Designing a nanobody against a PaaX domain protein

A glutamine on the last helix of our target, a PaaX domain-containing protein from Natrialbaceae, makes hydrogen bonds with both CDR1 and CDR3 of the starting nanobody.

Target: MPEQLPPEVLDEPPATRLVYLAITGEVHDQDSLVDATGLSKRRIRDVANDLVDKRLINTYRNPDDQRRRIYYDPSEYNLIKAQQEYMSQL

Starting binder: QVQLVETGGGLVQPGGSLKLSCAASGSLEIFSRVGWYRQAPGKQRELVATMRYNGRIISEDSVKGRFTISRDNAKNTVYLQMNSLKPEDTAVYYCNADLNVFGRIQYWGQGTQVTVSS

Predicted complex (target, then binder):
């Protein structure tokens, strides 16, 4: 069964919907969003910034590379914590 | 690192059912995506079904309604229930688990053979 969009993105452009759906349930950076959506990095940055401004997704800077941003659904904070803990053990 | 081990493959007649299991050596809750892929002889590996951390499922059109992916986080196990099997489902089935971001780290099992033949 396809997952329904939240009301906040029903009126958003198709690219915004695509990026939002790619992020929901996963953690991404710009490169993985390019792979998931086929959009350019510039388009991804613009769309992701808009989604962050609307508080539909969160972002933080990669602690190992401050130039890179990580994007995730706020409801998946525990996934971020678990992945960070796992990576610290490698 | 995480190891994945598939079980449950075998020989089955058309119309039959099999349930594949993928046991992980660690927590499944670190993965953004888990899933099943398959590769038939002479073909490229293709997606069968994946499940995201939030439970969203994506399946190949040819298996929709027949195959069901599920997971049990307490047992660190991912399942693929395969019903109404057809000869074209014959392939090696691989379990995959993906962190997606930090170096694109993902893990693959060794695969389990499914053969659908009369």
């Amino acid at each position: 069964m396809p997952e329904q969009l939240p009301p906040e993105v029903l009126d958003e452009p198709p690219a915004t919907r695509l990026v939002y759906l790619a992020i929901t349930g996963e953690v991404h950076d710009q490169d993985s969003l390019v792979d998931a959506t086929g959009l350019s990095k510039r388009r991804i940055r613009d769309v992701a910034n808009d989604l962050v401004d609307k508080r539909l997704i969160n972002t933080y800077r990669n602690p190992d590379d401050q130039r890179r941003r990580i994007y995730y659904d706020p409801s998946e904070y525990n996934l971020i914590k678990a992945q960070q803990e796992y990576m610290s053990q490698l | 690192q995480v190891q994945l081990v598939e079980t449950g493959g075998g020989l089955v007649q058309p119309g039959g059912s099999l349930k594949l299991s993928c046991a992980a050596s660690g927590s499944l809750e670190i993965f953004s995506r888990v899933g099943w892929y398959r590769q038939a002889p002479g073909k490229q590996r293709e997606l069968v079904a994946t499940m995201r951390y939030n439970g969203r499922i994506i399946s190949e059109d040819s298996v929709k309604g027949r195959f069901t992916i599920s997971r049990d986080n307490a047992k660190n196990t991912v399942y693929l229930q395969m019903n109404s099997l057809k000869p074209e489902d014959t392939a090696v089935y691989y379990c995959n688990a993906d962190l997606n971001v930090f170096g694109r780290i993902q893990y693959w099992g060794q695969g389990t053979q499914v053969t659908v033949s009369s």

Numbering runs sequentially along each chain. The glutamine is target Q83, with Y86 and M87 a helical turn away, while CDR2 lies against target G25 and E26. All structures and binding effects here are computed and would need experiments to confirm them. Each round makes swaps in the template, the best binder so far.

We begin with E29D, R52N, N54D and R56K. Binder E29 grazes target L79 and A82, N54 rests on G25, R56 bonds to the L21 backbone, and R52 combines backbone hydrogen bonds with a salt bridge to E26. This variant is predicted to be a far weaker binder, with no reliable pose. Losing a well-connected arginine while adding an acid near target E26 is a plausible cause, though the swaps cannot be separated.

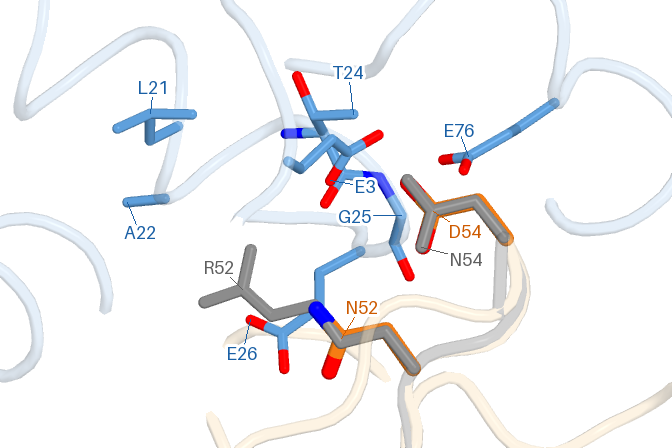
R52N and N54D, overlaid on the earlier pose near target G25 and E26, with old side chains gray, new ones orange and target residues blue. Dashes in these pictures mark polar contacts in a single prediction; the text counts only contacts that most of the models share.

Next come G103Y and R104Y, at CDR3 positions without steady target contacts. The variant is predicted to bind more favorably and becomes the template. The pose shifts: Y103 packs against target P63 and M87, Y104 brushes D64, and binder L99 gains packing on Q83 and M87. The rings probably bury more surface, but neither is tested alone.

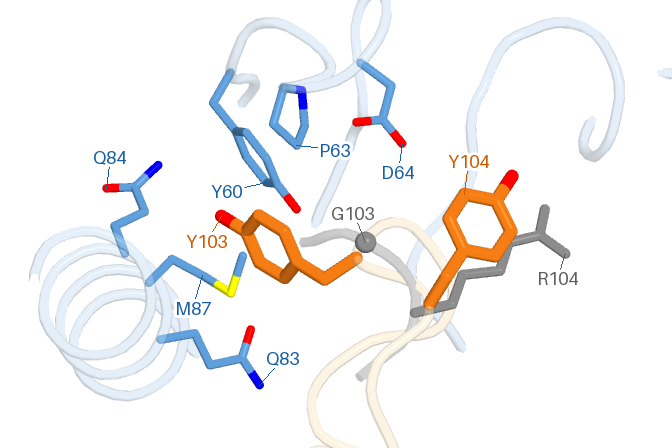
G103Y and R104Y near target P63, D64 and M87, with the old binder overlaid on the new pose.

F102S replaces a CDR3 ring that now lies against target V27, H28, D29 and I70. The binder is expected to bind about as before, so the template stays. Serine keeps the D29 and I70 contacts and hydrogen-bonds to N62, perhaps offsetting the lost packing.

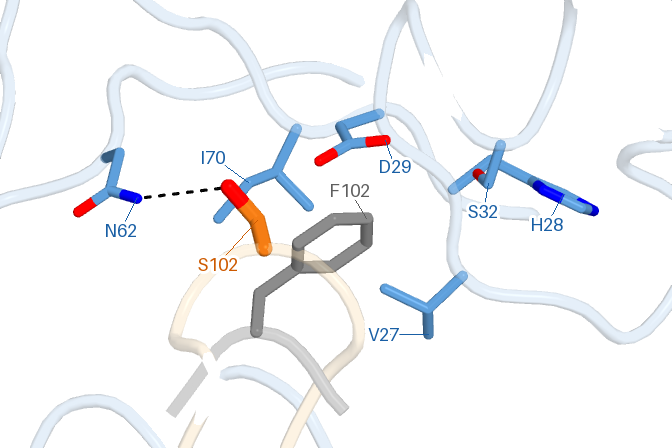
F102S among target V27, H28, D29, N62 and I70.

Now consider S32G, N54Y, F102L and I105S. Binder S32 bonds to target Q83, N54 skims E76, F102 sits as just described, and I105 packs on M87. Predicted binding is sharply down, and no pose is trustworthy. Giving up a hydrogen bond and hydrophobic bulk together may explain it.

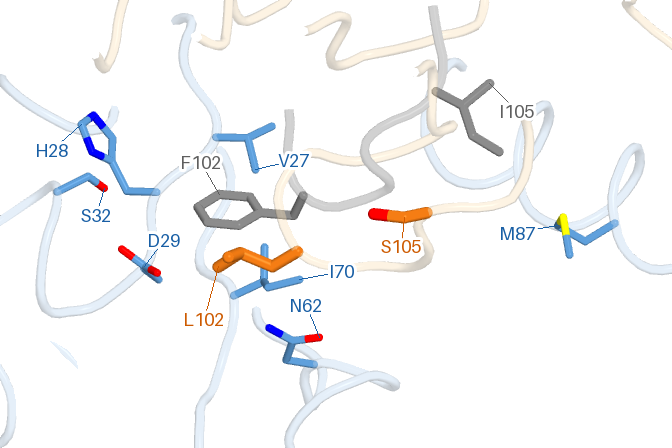
F102L and I105S near target V27, I70 and M87.

The next round combines E29L, V34I, N100G and F102S. Binder E29 grazes target L79, V34 has no steady contact, N100 bonds to Y60 and Q83, and F102 covers the patch around V27. The variant is predicted to be a stronger binder and becomes the template. In a shifted pose, S102 bonds to target Q83 and, through backbone, to R68, although binder R33 loses its salt bridge to E26. L29 makes only light contact, and I34 and G100 make none steadily. Glycine may let CDR3 settle differently, but the gain belongs to the set.

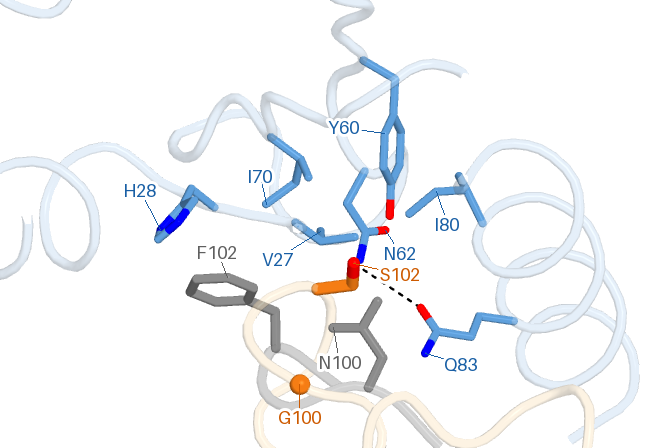
F102S and N100G near target Y60, N62 and Q83.

S102F restores the ring, replacing the serine bonded to target Q83 and R68. The variant is computed to bind far less favorably. Phenylalanine packs against target Y60, I70, I80 and Q84, but both serine bonds go, as does the backbone bond from binder V101 to R68. The two residues were interchangeable earlier, so the reshaped loop seems to depend on these polar links.

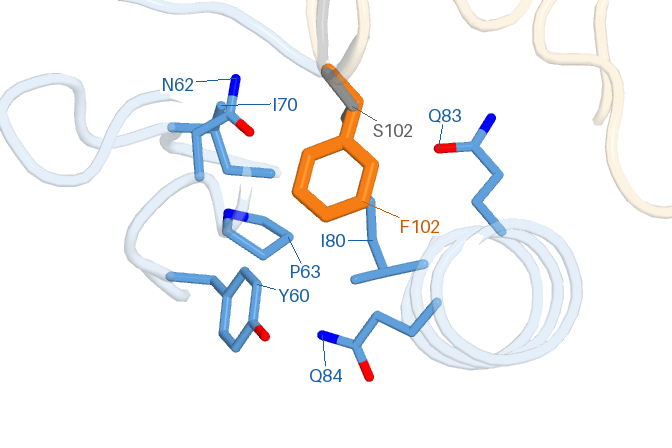
S102F among target Y60, I70, I80 and Q84.

We turn to L29F and L99E. Binder L29 lightly touches target L79 and A82, while L99, in CDR3, packs on Q83 and Y86 and bonds to Q83 through its backbone. After these swaps, the binder is expected to bind much more loosely, and no dependable pose emerges. Burying a charge against the helix could be costly, though the new ring may also contribute.

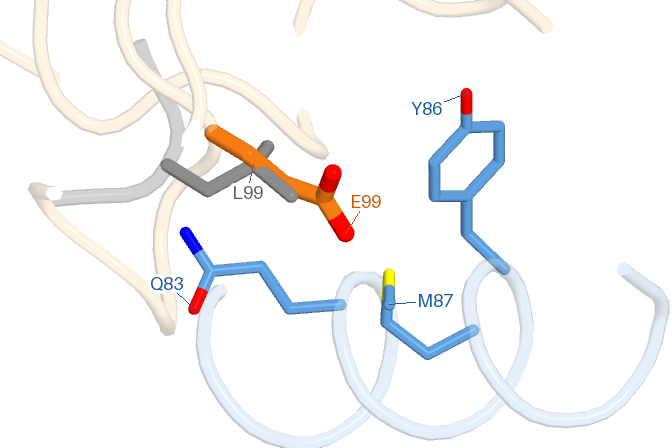
L99E overlaid on the earlier pose, beside target Q83, Y86 and M87.

L99I changes only the branching of that leucine against target Q83 and Y86. The prediction is that binding goes down. Isoleucine keeps the same contacts, but binder S102 loses its bond to Q83. Branching nearer the backbone may nudge the loop out of place.

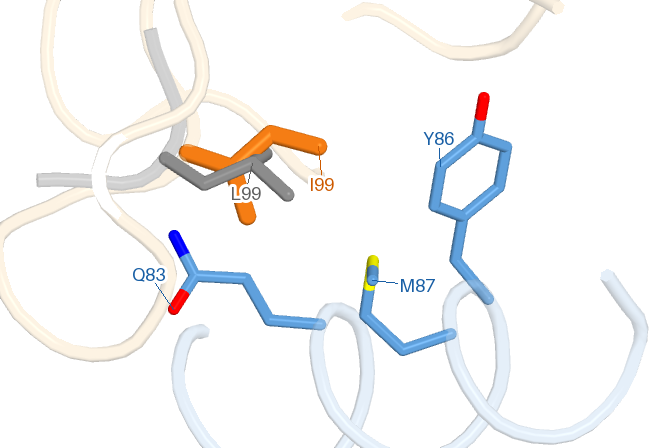
L99I beside target Q83, Y86 and M87.

Y53L and Y107T replace two binder tyrosines, one in CDR2 packed on target L79 and one in CDR3 bonded to Y86. The result is predicted to be a weaker binder. L53 still meets L79, but T107 has no steady contact, and binder L99 loses its packing on Y86. Threonine is probably too short to reach, although either swap could be responsible.

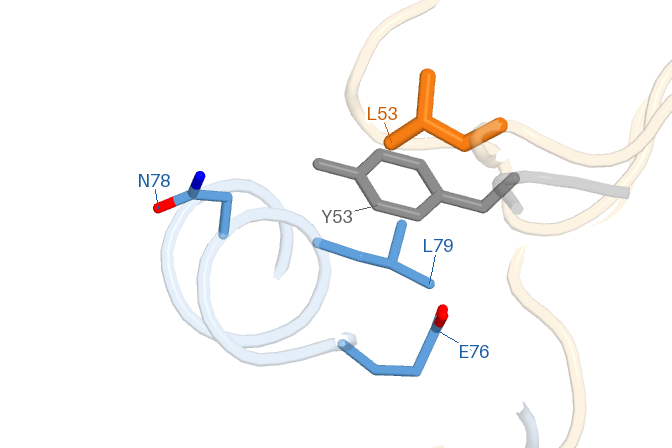
Y53L near target E76, N78 and L79.

Y103P replaces the ring lying on target N62, Q83 and M87. This variant is modelled as binding much less favorably. Proline keeps only M87, and binder V2, N54 and L99 each lose a contact. A smaller surface and a constrained backbone could both matter.

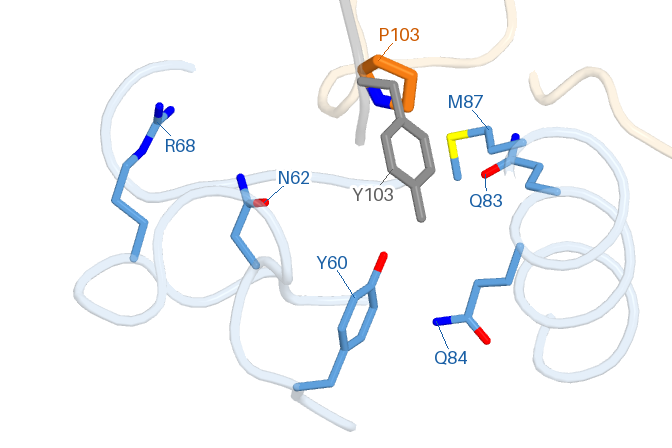
Y103P near target N62, Q83 and M87.

S102F and Y103I together alter the serine bonded to target Q83 and R68 and the tyrosine beside it. The binder is expected to hold on far more loosely. The pose shifts, with F102 on target Y60, Q83 and M87, I103 only skimming D29 and I70, and binder L99 losing its bond to Q83. S102F was already costly alone, so we learn little about isoleucine.

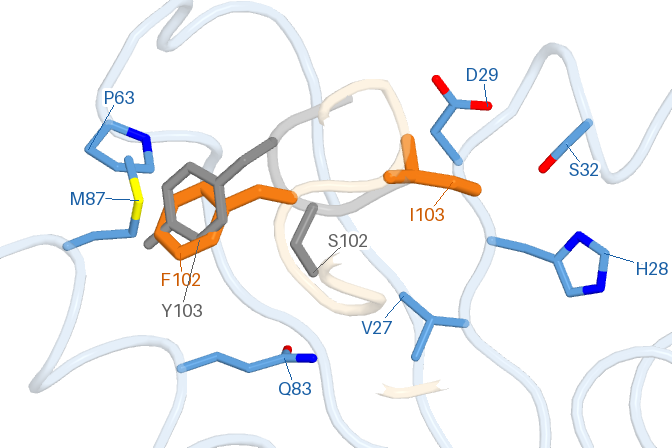
S102F and Y103I near target D29, Q83 and M87.

V101E changes a CDR3 valine that packs on target V27 and H28 and makes a backbone bond to R68. Computed binding falls steeply, leaving no credible pose. A carboxylate probably fits poorly beside nonpolar V27 and acidic D29 of the target.

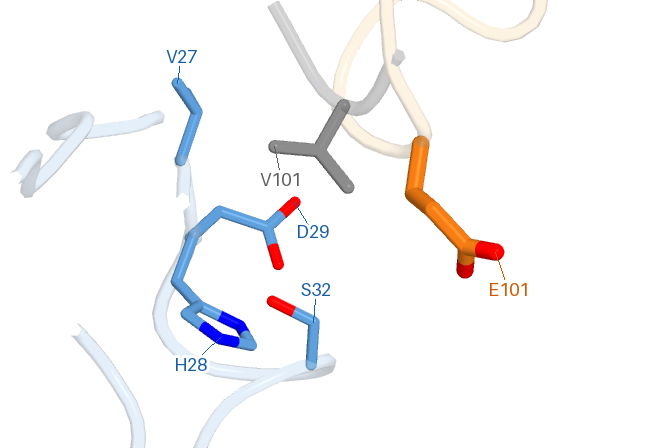
V101E overlaid on the earlier pose, near target V27, H28 and D29.

Now take S32A, V101I, S102F and Y103I. Binder S32, S102 and Y103 all touch target Q83, while V101 rests on V27 and H28. This is predicted to be a much weaker binder, and it cannot be placed confidently. S102F may suffice to explain that, leaving the other swaps unresolved.

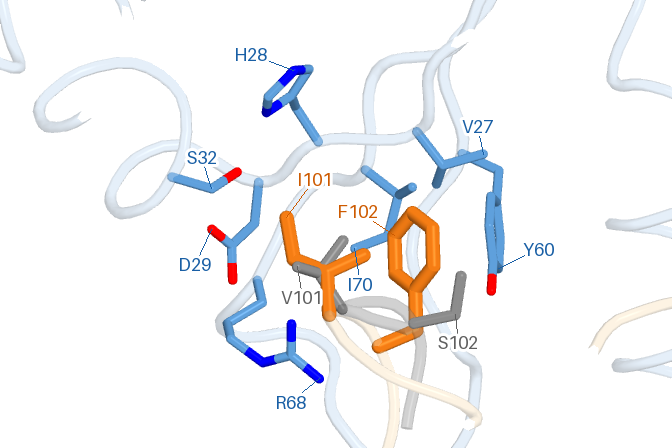
S102F and V101I overlaid on the earlier pose, near target V27, H28, R68 and I70.

Y53K and V101L replace the residues packed on target L79 and on V27 and H28, respectively. The variant is computed to bind far less favorably, without a settled pose. Lysine may cover L79 poorly, or leucine may crowd the valine's place.

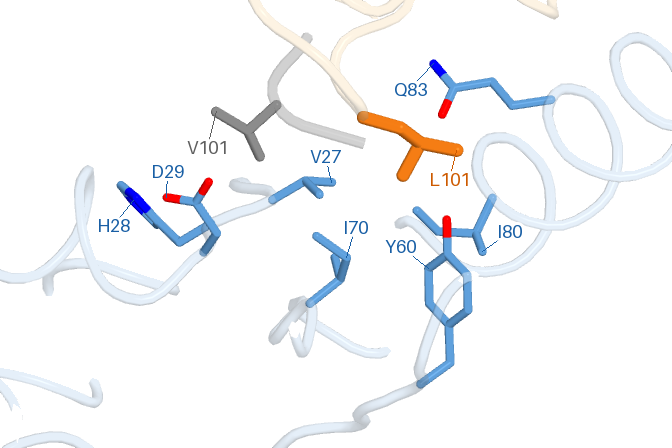
V101L overlaid on the earlier pose, near target V27, H28 and D29.

R56Y changes a CDR2 arginine that now just brushes target M1. After this swap, the binder is predicted to bind tighter, and it becomes the template. Tyrosine also only brushes M1, so its own contacts do not explain the gain. The effect may be indirect: binder R33 regains its salt bridge to target E26, and R52 recovers contacts with G25 and E26.

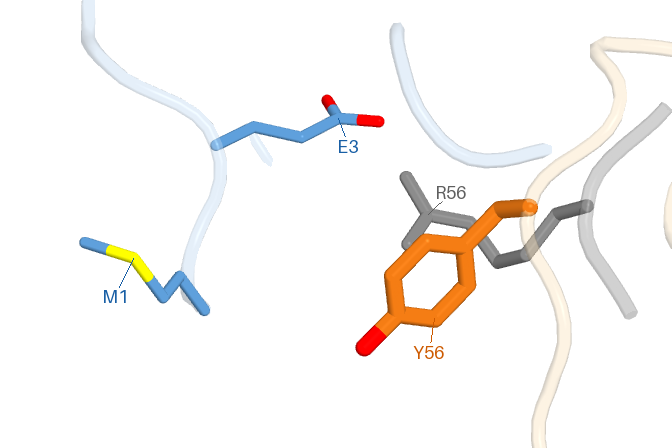
R56Y near target M1 and E3.

L99S shortens the leucine that packs on target Y86 and bonds through its backbone to Q83. Predicted binding drops sharply, with no reliable pose. Serine could still offer the backbone bond, so the missing hydrophobic side chain is the likely problem.

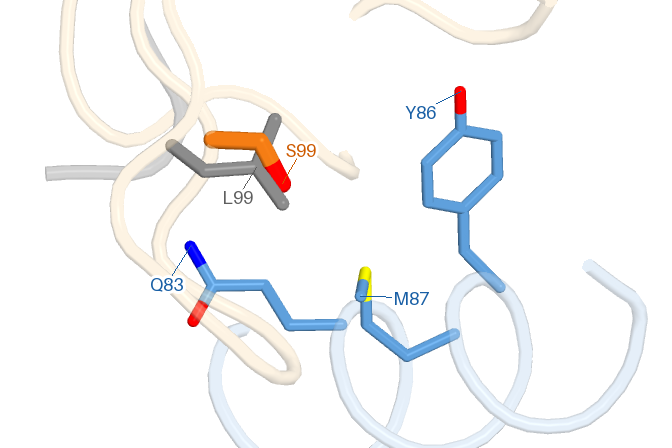
L99S overlaid on the earlier pose, beside target Q83, Y86 and M87.

The best design carries E29L, V34I, R56Y, N100G, F102S, G103Y and R104Y. It is predicted to bind far better than the start, with a confidently modelled interface.

Final binder: QVQLVETGGGLVQPGGSLKLSCAASGSLLIFSRIGWYRQAPGKQRELVATMRYNGYIISEDSVKGRFTISRDNAKNTVYLQMNSLKPEDTAVYYCNADLGVSYYIQYWGQGTQVTVSS

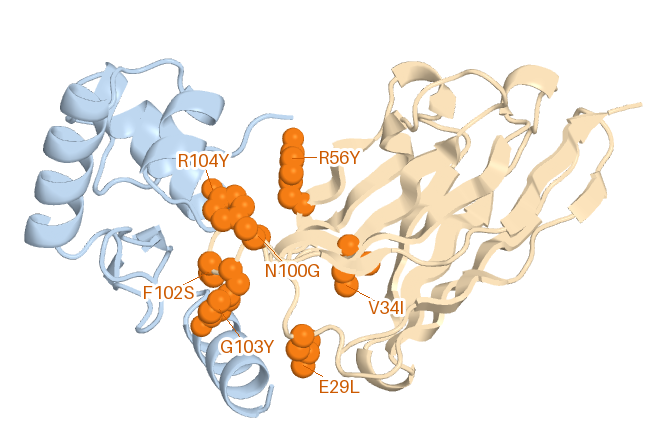
The final complex, with the target pale blue, the binder pale orange and side chains that differ from the start as orange spheres.

What does this target want? The predictions favor hydrophobic cover and hydrogen bonds along the helix bearing Q83, Y86 and M87. Binder L99 and Y103 have direct support from single swaps, with V2, I30, I105 and Y107 completing the contact. Within the final CDR3, the predictions favor a compact nonpolar V101 against target V27 and H28, and a small polar S102 bonded to Q83, N62 and R68. Binder R33 and R52 pair with target E26, Y53 covers L79, and tyrosine is preferred to arginine at binder position 56.

The changes to avoid, by these predictions, are serine or even isoleucine at binder position 99, glutamate at 101, phenylalanine at 102 in the reshaped loop, and proline at 103. Substitutions tried only in groups call for more cautious conclusions.